Student: The target is a cupredoxin domain-containing protein from Mycobacteriaceae.

Target sequence: MTRLIALGFATLLFVTACSSGNVTTTSSTAAGPAGAATEAGPAGAATEAGPVGAATTPATATTAAGPTITISDFKFGAPLTVKPGASVTVVNSDSAEHTVTADSGSAFNAEVSGKGTTTFTAPTQPGTYAFHCTYHPTMHGQLTVQ

Starting minibinder: YSFLYRARRRFRRRYGRSPGRDEEEFREFVAEAVRERFRGDEEAIREAEEQLEASADELRKVPPGRERRRLRRKLERNFDLWLEQNFPEHFR

The predicted pose of the binder on its target:
């Protein structure tokens, strides 16, 4: 009987909605029959060719200089330690989409598309934060903030 | 065709309706289908049932409505992908 209360999660929905609405609108996608899914930063190597529009080759999400959580084969990489409030990059090498979702509370919840890259802000309170993928909740990882 | 696509077809054939409204009912149907498909591989069954139960827990966190339906569809699609990649010997 103890479930109906945790509605706090509903508050996140609009953040993901079209928040990037008026981005540059360079969704080169505009043209693409699909293949134009030039999402930023897939792990793959891609070569820019457009003299216009897209502006960016998703050159290769090779080198995240900052702290990076990697995903492949439905597994998170090694535990990561970051500073409070750091921007953490998530690089997903799987074709399946994943999330980096704190196991308790709502400390963080970042969704990453297949072959995609995203970022989220690490908690500001020091501690060890276990996380999982919401879509494959048996996938576990750990983020330490110190 | 994916595992869940075939499970939905079997559900419709058995109950005469689509499963989309009762998330728990379909989840239990899928668990049954997993046990049948993976018969003899107790580890695969355990892992798949664990994934299904954990997925149900994620759905319960979201109130009924558009966002929960969106999450359910993502959970289902990603369950198919996870099954095929982790247990390819049971697929076909």
């Amino acid at each position: 009987m103890t479930r109906l209360i945790a509605l706090g999660f509903a508050t996140l929905l609009f953040v993901t909605a079209c928040s990037s609405g008026n981005v540059t609108t360079t969704s080169s996608t505009a043209a693409g029959p699909a293949g134009a899914a030039t999402e930023a930063g897939p792990a793959g190597a891609a070569t820019e060719a457009g003299p216009v529009g897209a502006a960016t080759t998703p050159a290769t999400a090779t080198t995240a200089a900052g702290p990076t959580i990697t995903i492949s084969d439905f597994k998170f990489g090694a535990p990561l330690t970051v500073k409070p409030g750091a921007s953490v990059t998530v690089v997903n090498s799987d074709s399946a989409e994943h999330t980096v979702t704190a196991d308790s509370g709502s400390a963080f919840n970042a969704e990453v598309s297949g072959k995609g890259t995203t970022t989220f802000t690490a908690p500001t309170q020091p501690g060890t934060y276990a996380f999982h993928c919401t879509y494959h909740p048996t996938m576990h990882g750990q983020l330490t903030v110190q | 065709y994916s595992f869940l696509y075939r499970a939905r077809r079997r559900f419709r054939r058995r109950y005469g309706r689509s499963p989309g409204r009762d998330e728990e009912e379909f989840r239990e149907f899928v668990a049954e289908a997993v046990r049948e498909r993976f018969r003899g591989d107790e580890e695969a069954i355990r892992e798949a049932e664990e994934q299904l139960e954990a997925s149900a827990d994620e759905l319960r966190k979201v109130p009924p409505g558009r966002e929960r339906r969106r999450l359910r569809r993502k959970l289902e699609r990603n369950f198919d992908l996870w099954l095929e990649q982790n247990f390819p010997e049971h697929f076909r």

Tutor: All the structures and binding effects we discuss are computed predictions, not laboratory measurements.

Student: L71, in the binder's fourth helix, rests against target Y135. Would you expect L71F to help this binder engage the target?

Tutor: Yes, it is predicted to help greatly. The binder settles into a different position, with F71 touching target T134 as well as Y135. The larger, flat ring probably covers this loop more fully than leucine does. This variant becomes the baseline.

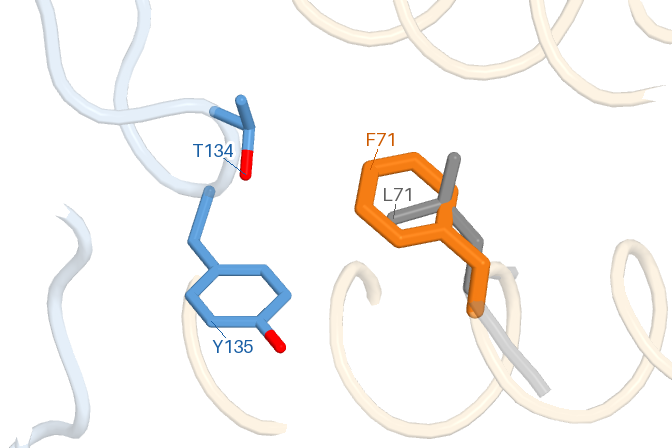
L71F beside target T134 and Y135, with the old side chain in gray, the new one in orange and target residues in blue. The close-ups each come from a single predicted structure, whose polar contacts are dashed; the text goes by what most predictions agree on, which may be fewer bonds.

Student: F71 now lies against target T134 and Y135. What's the binding verdict on F71E?

Tutor: Unfavorable: much weaker predicted binding. The binder can no longer be placed with confidence. Glutamate removes the ring and puts a charge where it is probably costly to bury.

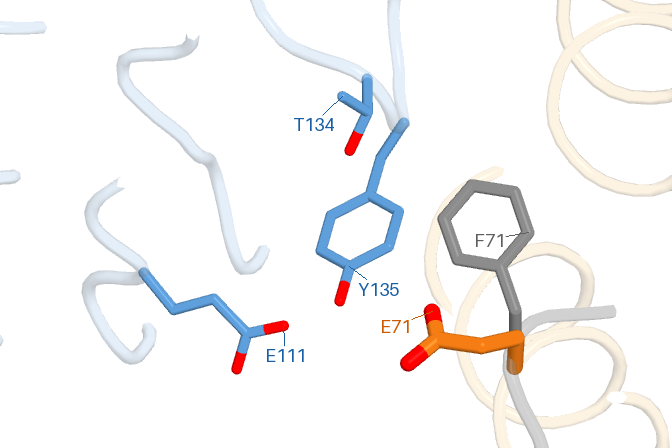
F71E with target E111, T134 and Y135.

Student: Does F71Y, which keeps a ring at the position touching target T134 and Y135, do anything to binding at all?

Tutor: Yes, it is predicted to weaken it sharply, and no reliable complex emerges. Tyrosine adds only a hydroxyl, so the ring's tip may lack either room or a hydrogen-bond partner for that group. F71 stays.

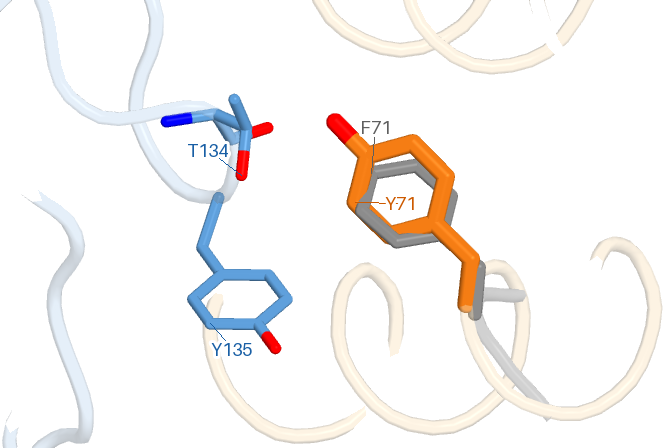
F71Y overlaid on the baseline pose, with target T134 and Y135.

Student: In the binder's third helix, Q51 touches target H136 and T138, hydrogen bonding to T138's side chain and backbone, while A54 meets target P137. Would you expect Q51E with A54E to help?

Tutor: No, the pair is expected to hinder engagement badly. The binder moves, and although both residues keep their neighbors, E51 loses the backbone bond. Glutamate lacks glutamine's hydrogen-bond donor, and a charge may also sit poorly against proline, but this variant cannot separate those effects.

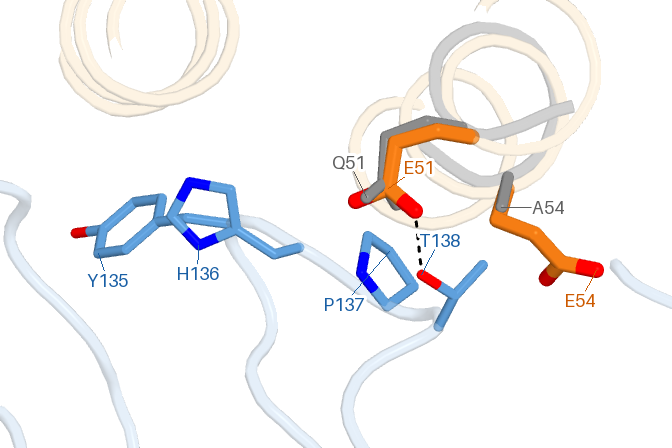
Q51E and A54E with target Y135, H136, P137 and T138.

Student: What's the verdict on A54I, enlarging the alanine that touches target P137?

Tutor: Unfavorable: modelled binding is far weaker, with no dependable placement. The helix probably passes so close to the proline that a methyl group fits and a branched side chain does not.

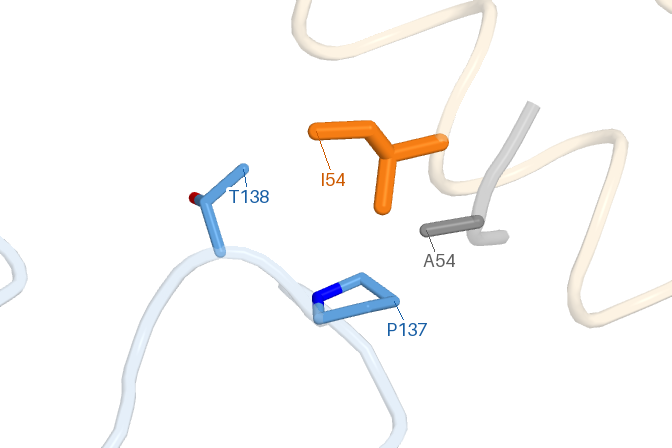
A54I with target P137 and T138.

Student: Binder E50, in the third helix, contacts target T138, while P88, in a binder loop, has no lasting contact. Does E50N with P88E do anything to binding?

Tutor: Yes, it weakens predicted binding considerably. The binder repositions, N50 only grazes T138, and E88 finds no steady partner. The shorter side chain at 50 may cover less of the target, though either change could be responsible.

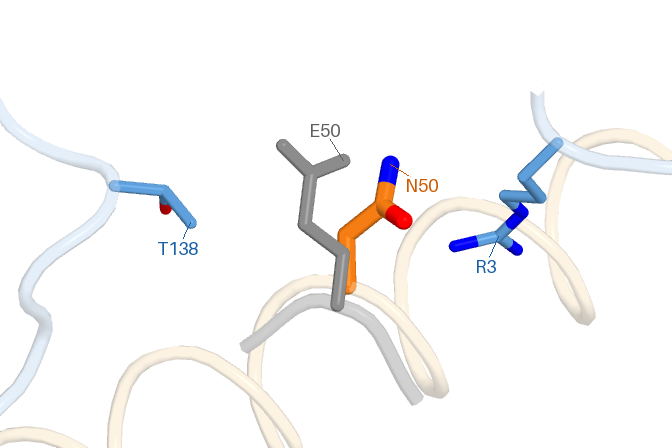
E50N with target R3 and T138.

Student: F87, in that binder loop, makes no consistent target contact. Would you expect F87Y to help?

Tutor: No, it is predicted to hinder engagement severely, leaving the bound arrangement uncertain. The contacts don't explain why.

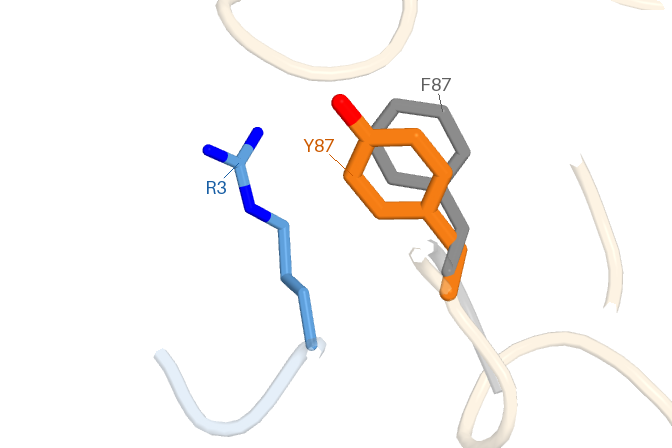
F87Y overlaid on the baseline pose, with target R3.

Student: L75, in the binder's fourth helix, leans on target Y135. What's the verdict on L75I?

Tutor: Unfavorable: weaker computed binding. In an altered pose, I75 merely brushes target T134 and Y135, and binder E58 loses contact with T134. Isoleucine branches nearer the backbone, so it may reach the tyrosine less well despite being similarly hydrophobic.

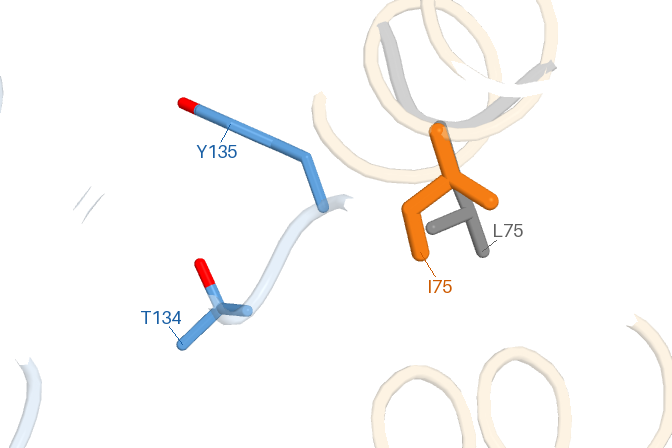
L75I with target T134 and Y135.

Student: Back at binder F71, against target T134 and Y135, does F71N do anything to binding?

Tutor: Yes, predicted binding falls steeply, and no convincing docking remains. A small polar amide presumably cannot replace the broad nonpolar face. Together with the leucine, glutamate and tyrosine results, this suggests a preference for a ring without polar additions.

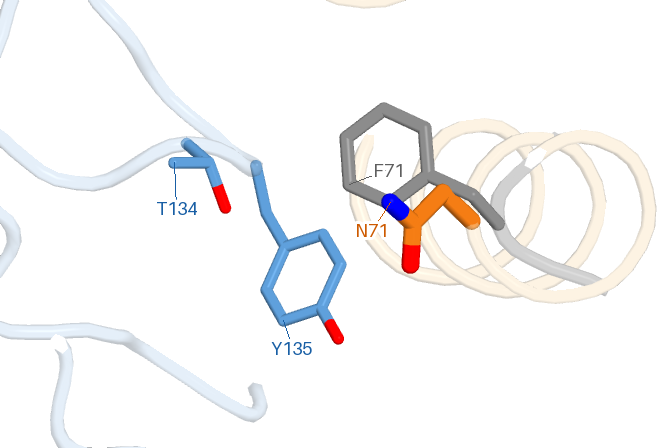
F71N overlaid on the baseline pose, with target T134 and Y135.

Student: E43, in the binder's third helix, has no regular partner on the target. Would you expect the charge reversal E43R to help?

Tutor: No, it is expected to hinder engagement. R43 has no regular partner either. Binder R77 gains a salt bridge to target E97, so the contacts leave the decline unexplained, and an extra salt bridge is no guarantee of a better design.

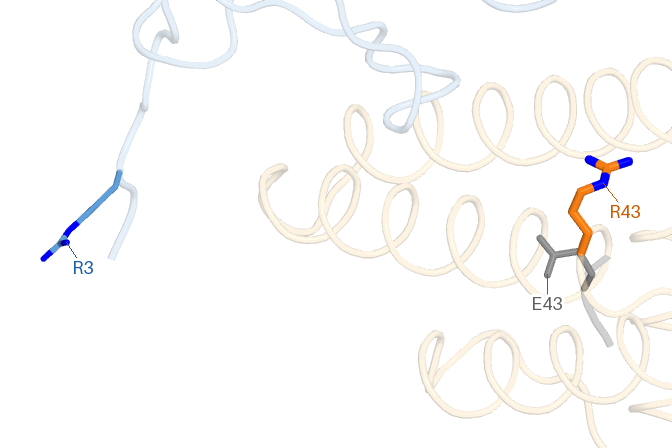
E43R with target R3.

Student: Binder K74, in the fourth helix, forms salt bridges with target E97 and E111 and lies along Y135. Binder A54 touches target P137. What's the verdict on A54I with K74S?

Tutor: Unfavorable: far weaker predicted binding, without a trustworthy pose. Serine cannot form those salt bridges, but A54I alone is already very damaging, so the cost of K74S is unknown.

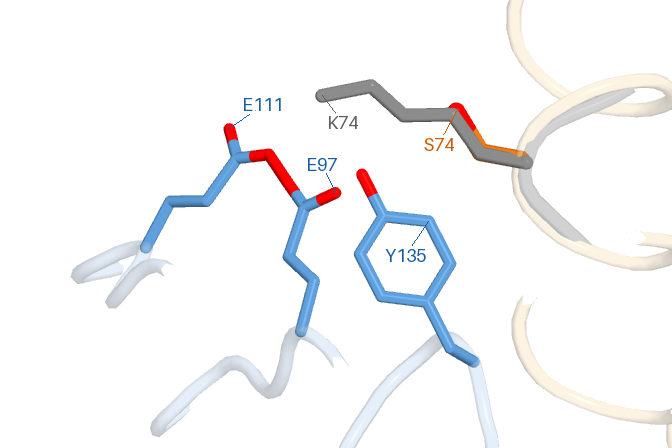
K74S with target E97, E111 and Y135.

Student: Does P88S, at the binder's loop proline with no lasting target contact, do anything at all?

Tutor: Yes, it strengthens predicted binding. The binder sits differently, though S88 makes no lasting contact either. Replacing a rigid proline might let the loop relax, but the contacts offer no explanation. P88S joins L71F in the baseline.

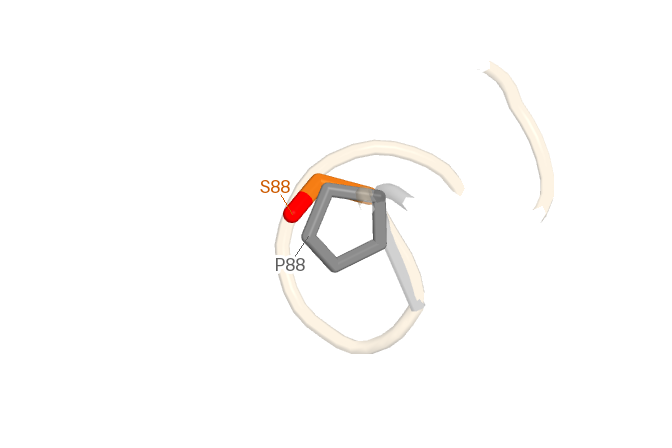
P88S, with no target residue near enough to draw.

Student: E58, in the binder's third helix, hydrogen bonds to target H132 and touches P137. Would you expect E58S to help?

Tutor: No, it is predicted to hinder engagement greatly, and the binder's position becomes uncertain. Serine is probably too short to reach the histidine.

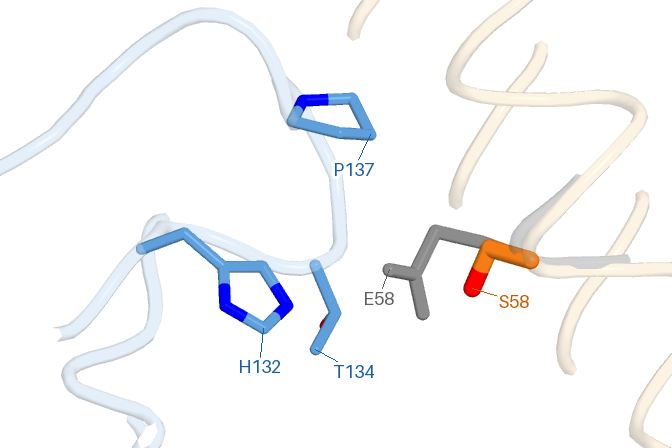
E58S overlaid on the baseline pose, with target H132, T134 and P137.

Student: N86, at the end of the binder's fourth helix, just skims target F74. What's the verdict on N86M?

Tutor: Favorable: stronger modelled binding. M86 holds no steady target contact in this variant, so the reason is unclear. Methionine generally suits a helix better than asparagine, which may contribute. N86M is carried forward.

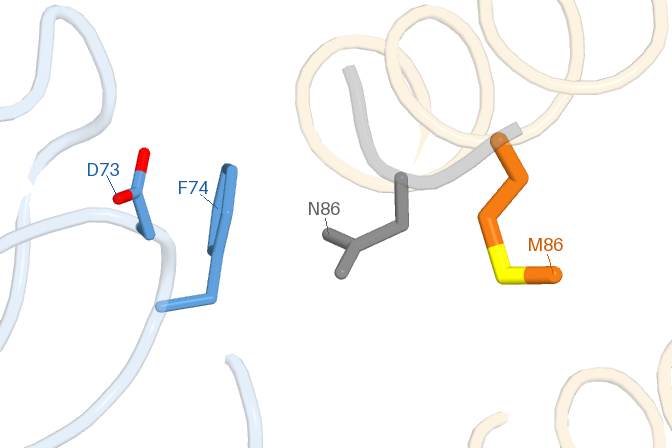
N86M with target D73 and F74.

Student: E23, in the binder's second helix, has no persistent target contact. Does E23P do anything to binding?

Tutor: Not really, it's about neutral in the prediction. P23 also stays out of the interface, which may be why it is tolerated. The baseline keeps E23.

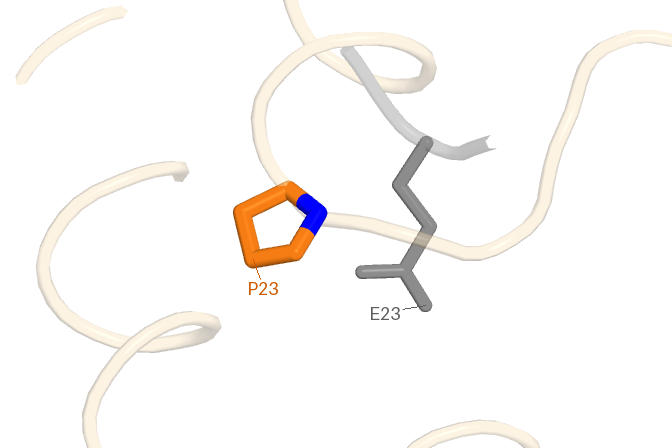
E23P, with no target residue near enough to draw.

Student: Binder E58 now touches target T134 and P137 and bonds to H132. Would you expect E58L to help?

Tutor: No, predicted engagement is much poorer, with no well-defined complex. Leucine offers nonpolar bulk, but its side chain cannot hydrogen bond. Since serine also fares badly, this position seems to need both reach and a polar tip.

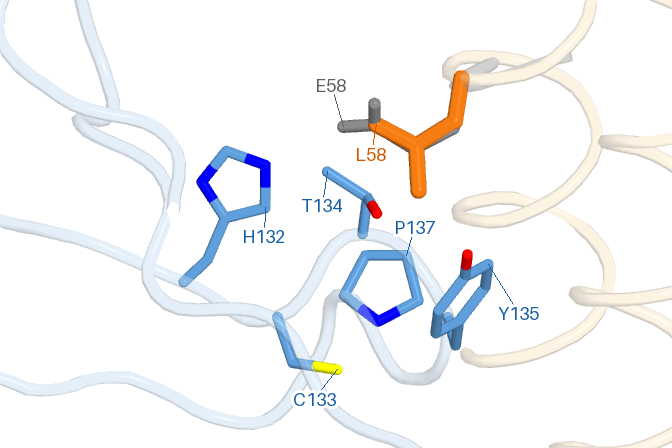
E58L overlaid on the baseline pose, with target residues including H132, T134 and P137.

Student: W82, in the binder's fourth helix, sits against target F74 and H136, while binder E23 remains outside the interface. What's the verdict on E23P with W82Y?

Tutor: Favorable: stronger predicted binding. Y82 keeps both neighbors, and new hydrogen bonds link binder S55 to the backbone of target Y135, binder K74 to Y135, and binder Q85 to target D94. Binder N78 loses its packing against target H136. Since E23P alone is neutral, W82Y probably drives the gain, perhaps because a smaller ring lets nearby polar groups approach their partners. Both changes enter the baseline.

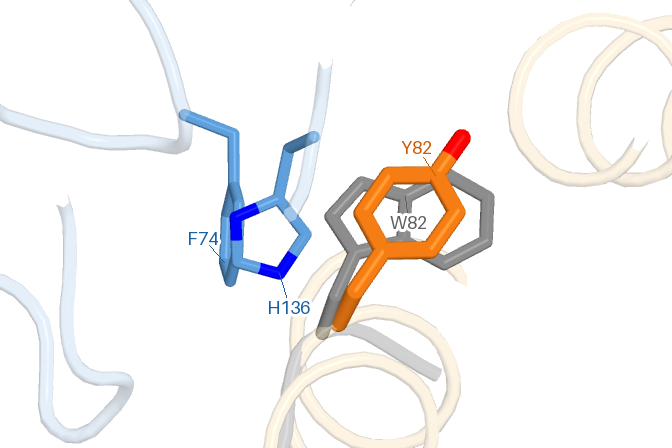
W82Y with target F74 and H136.

Student: Binder K74 pairs with target E97 and E111 and both touches and bonds to Y135. Binder Y82 meets target F74 and H136. Does K74R with Y82F do anything to binding?

Tutor: Yes, it greatly weakens computed binding. Both new residues retain those contacts, but the binder moves. Its N78 regains packing against target H136, while its E58 loses the bond to H132 and its F71 loses T134. Arginine's bulk or the missing hydroxyl may pull the wider interface out of alignment, but neither can be singled out.

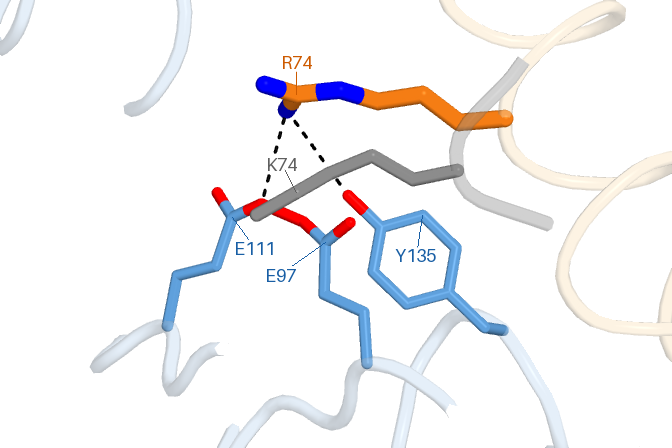
K74R with target E97, E111 and Y135.

Student: N78, in the binder's fourth helix, touches target E97 and Y135 and hydrogen bonds to E97's backbone, while its own backbone bonds to target H136. Would you expect N78Y to help?

Tutor: No, it is expected to hinder engagement severely, and no credible placement survives. A bulky ring probably cannot fit where the compact amide nestles, or reproduce its bond to E97.

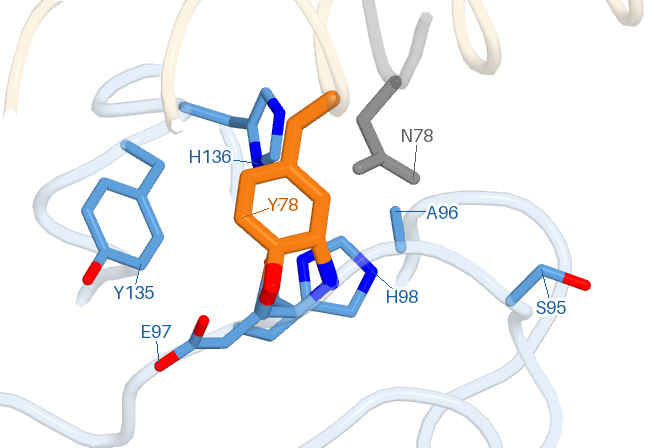
N78Y with target residues including A96, E97, Y135 and H136.

Student: Which design comes out best overall?

Tutor: The one carrying E23P, L71F, W82Y, N86M and P88S. It is predicted to bind far better than the starting design, with a confidently modelled interface. In this complex, binder M86 does rest against target D73 and F74.

Final sequence: YSFLYRARRRFRRRYGRSPGRDPEEFREFVAEAVRERFRGDEEAIREAEEQLEASADELRKVPPGRERRRFRRKLERNFDLYLEQMFSEHFR

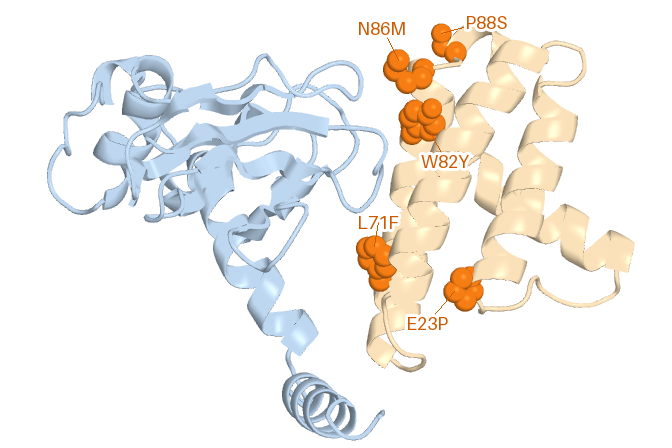
The whole final complex, with the target in pale blue, the binder in pale orange and side chains that differ from the start as orange spheres.

Student: So what does this target want from a binder?

Tutor: The predictions favor two helices fitted closely around the target loop from T134 to T138. Around target Y135, they prefer phenylalanine at binder position 71, leucine at 75 and a compact asparagine at 78. Binder K74 adds salt bridges to target E97 and E111, although no variant changes it alone.

On the binder's third helix, they favor a small alanine at 54 against target P137 and a glutamate at 58 that reaches target H132. Glutamine at 51 supplies hydrogen bonds to target T138, though its contribution isn't isolated. Near target F74, tyrosine appears preferable to tryptophan at binder position 82, with binder Q85 bonding to target D73 and D94. Methionine at 86 and serine at 88 also improve the binder's predictions, for less clear reasons.

The predictions argue against polar or charged groups at binder position 71, even one hydroxyl, against extra bulk at 54 or 78, and against giving up the long polar side chain at 58. They also caution against assuming that a similar residue or a position outside the interface is safe, as L75I, F87Y and E43R show.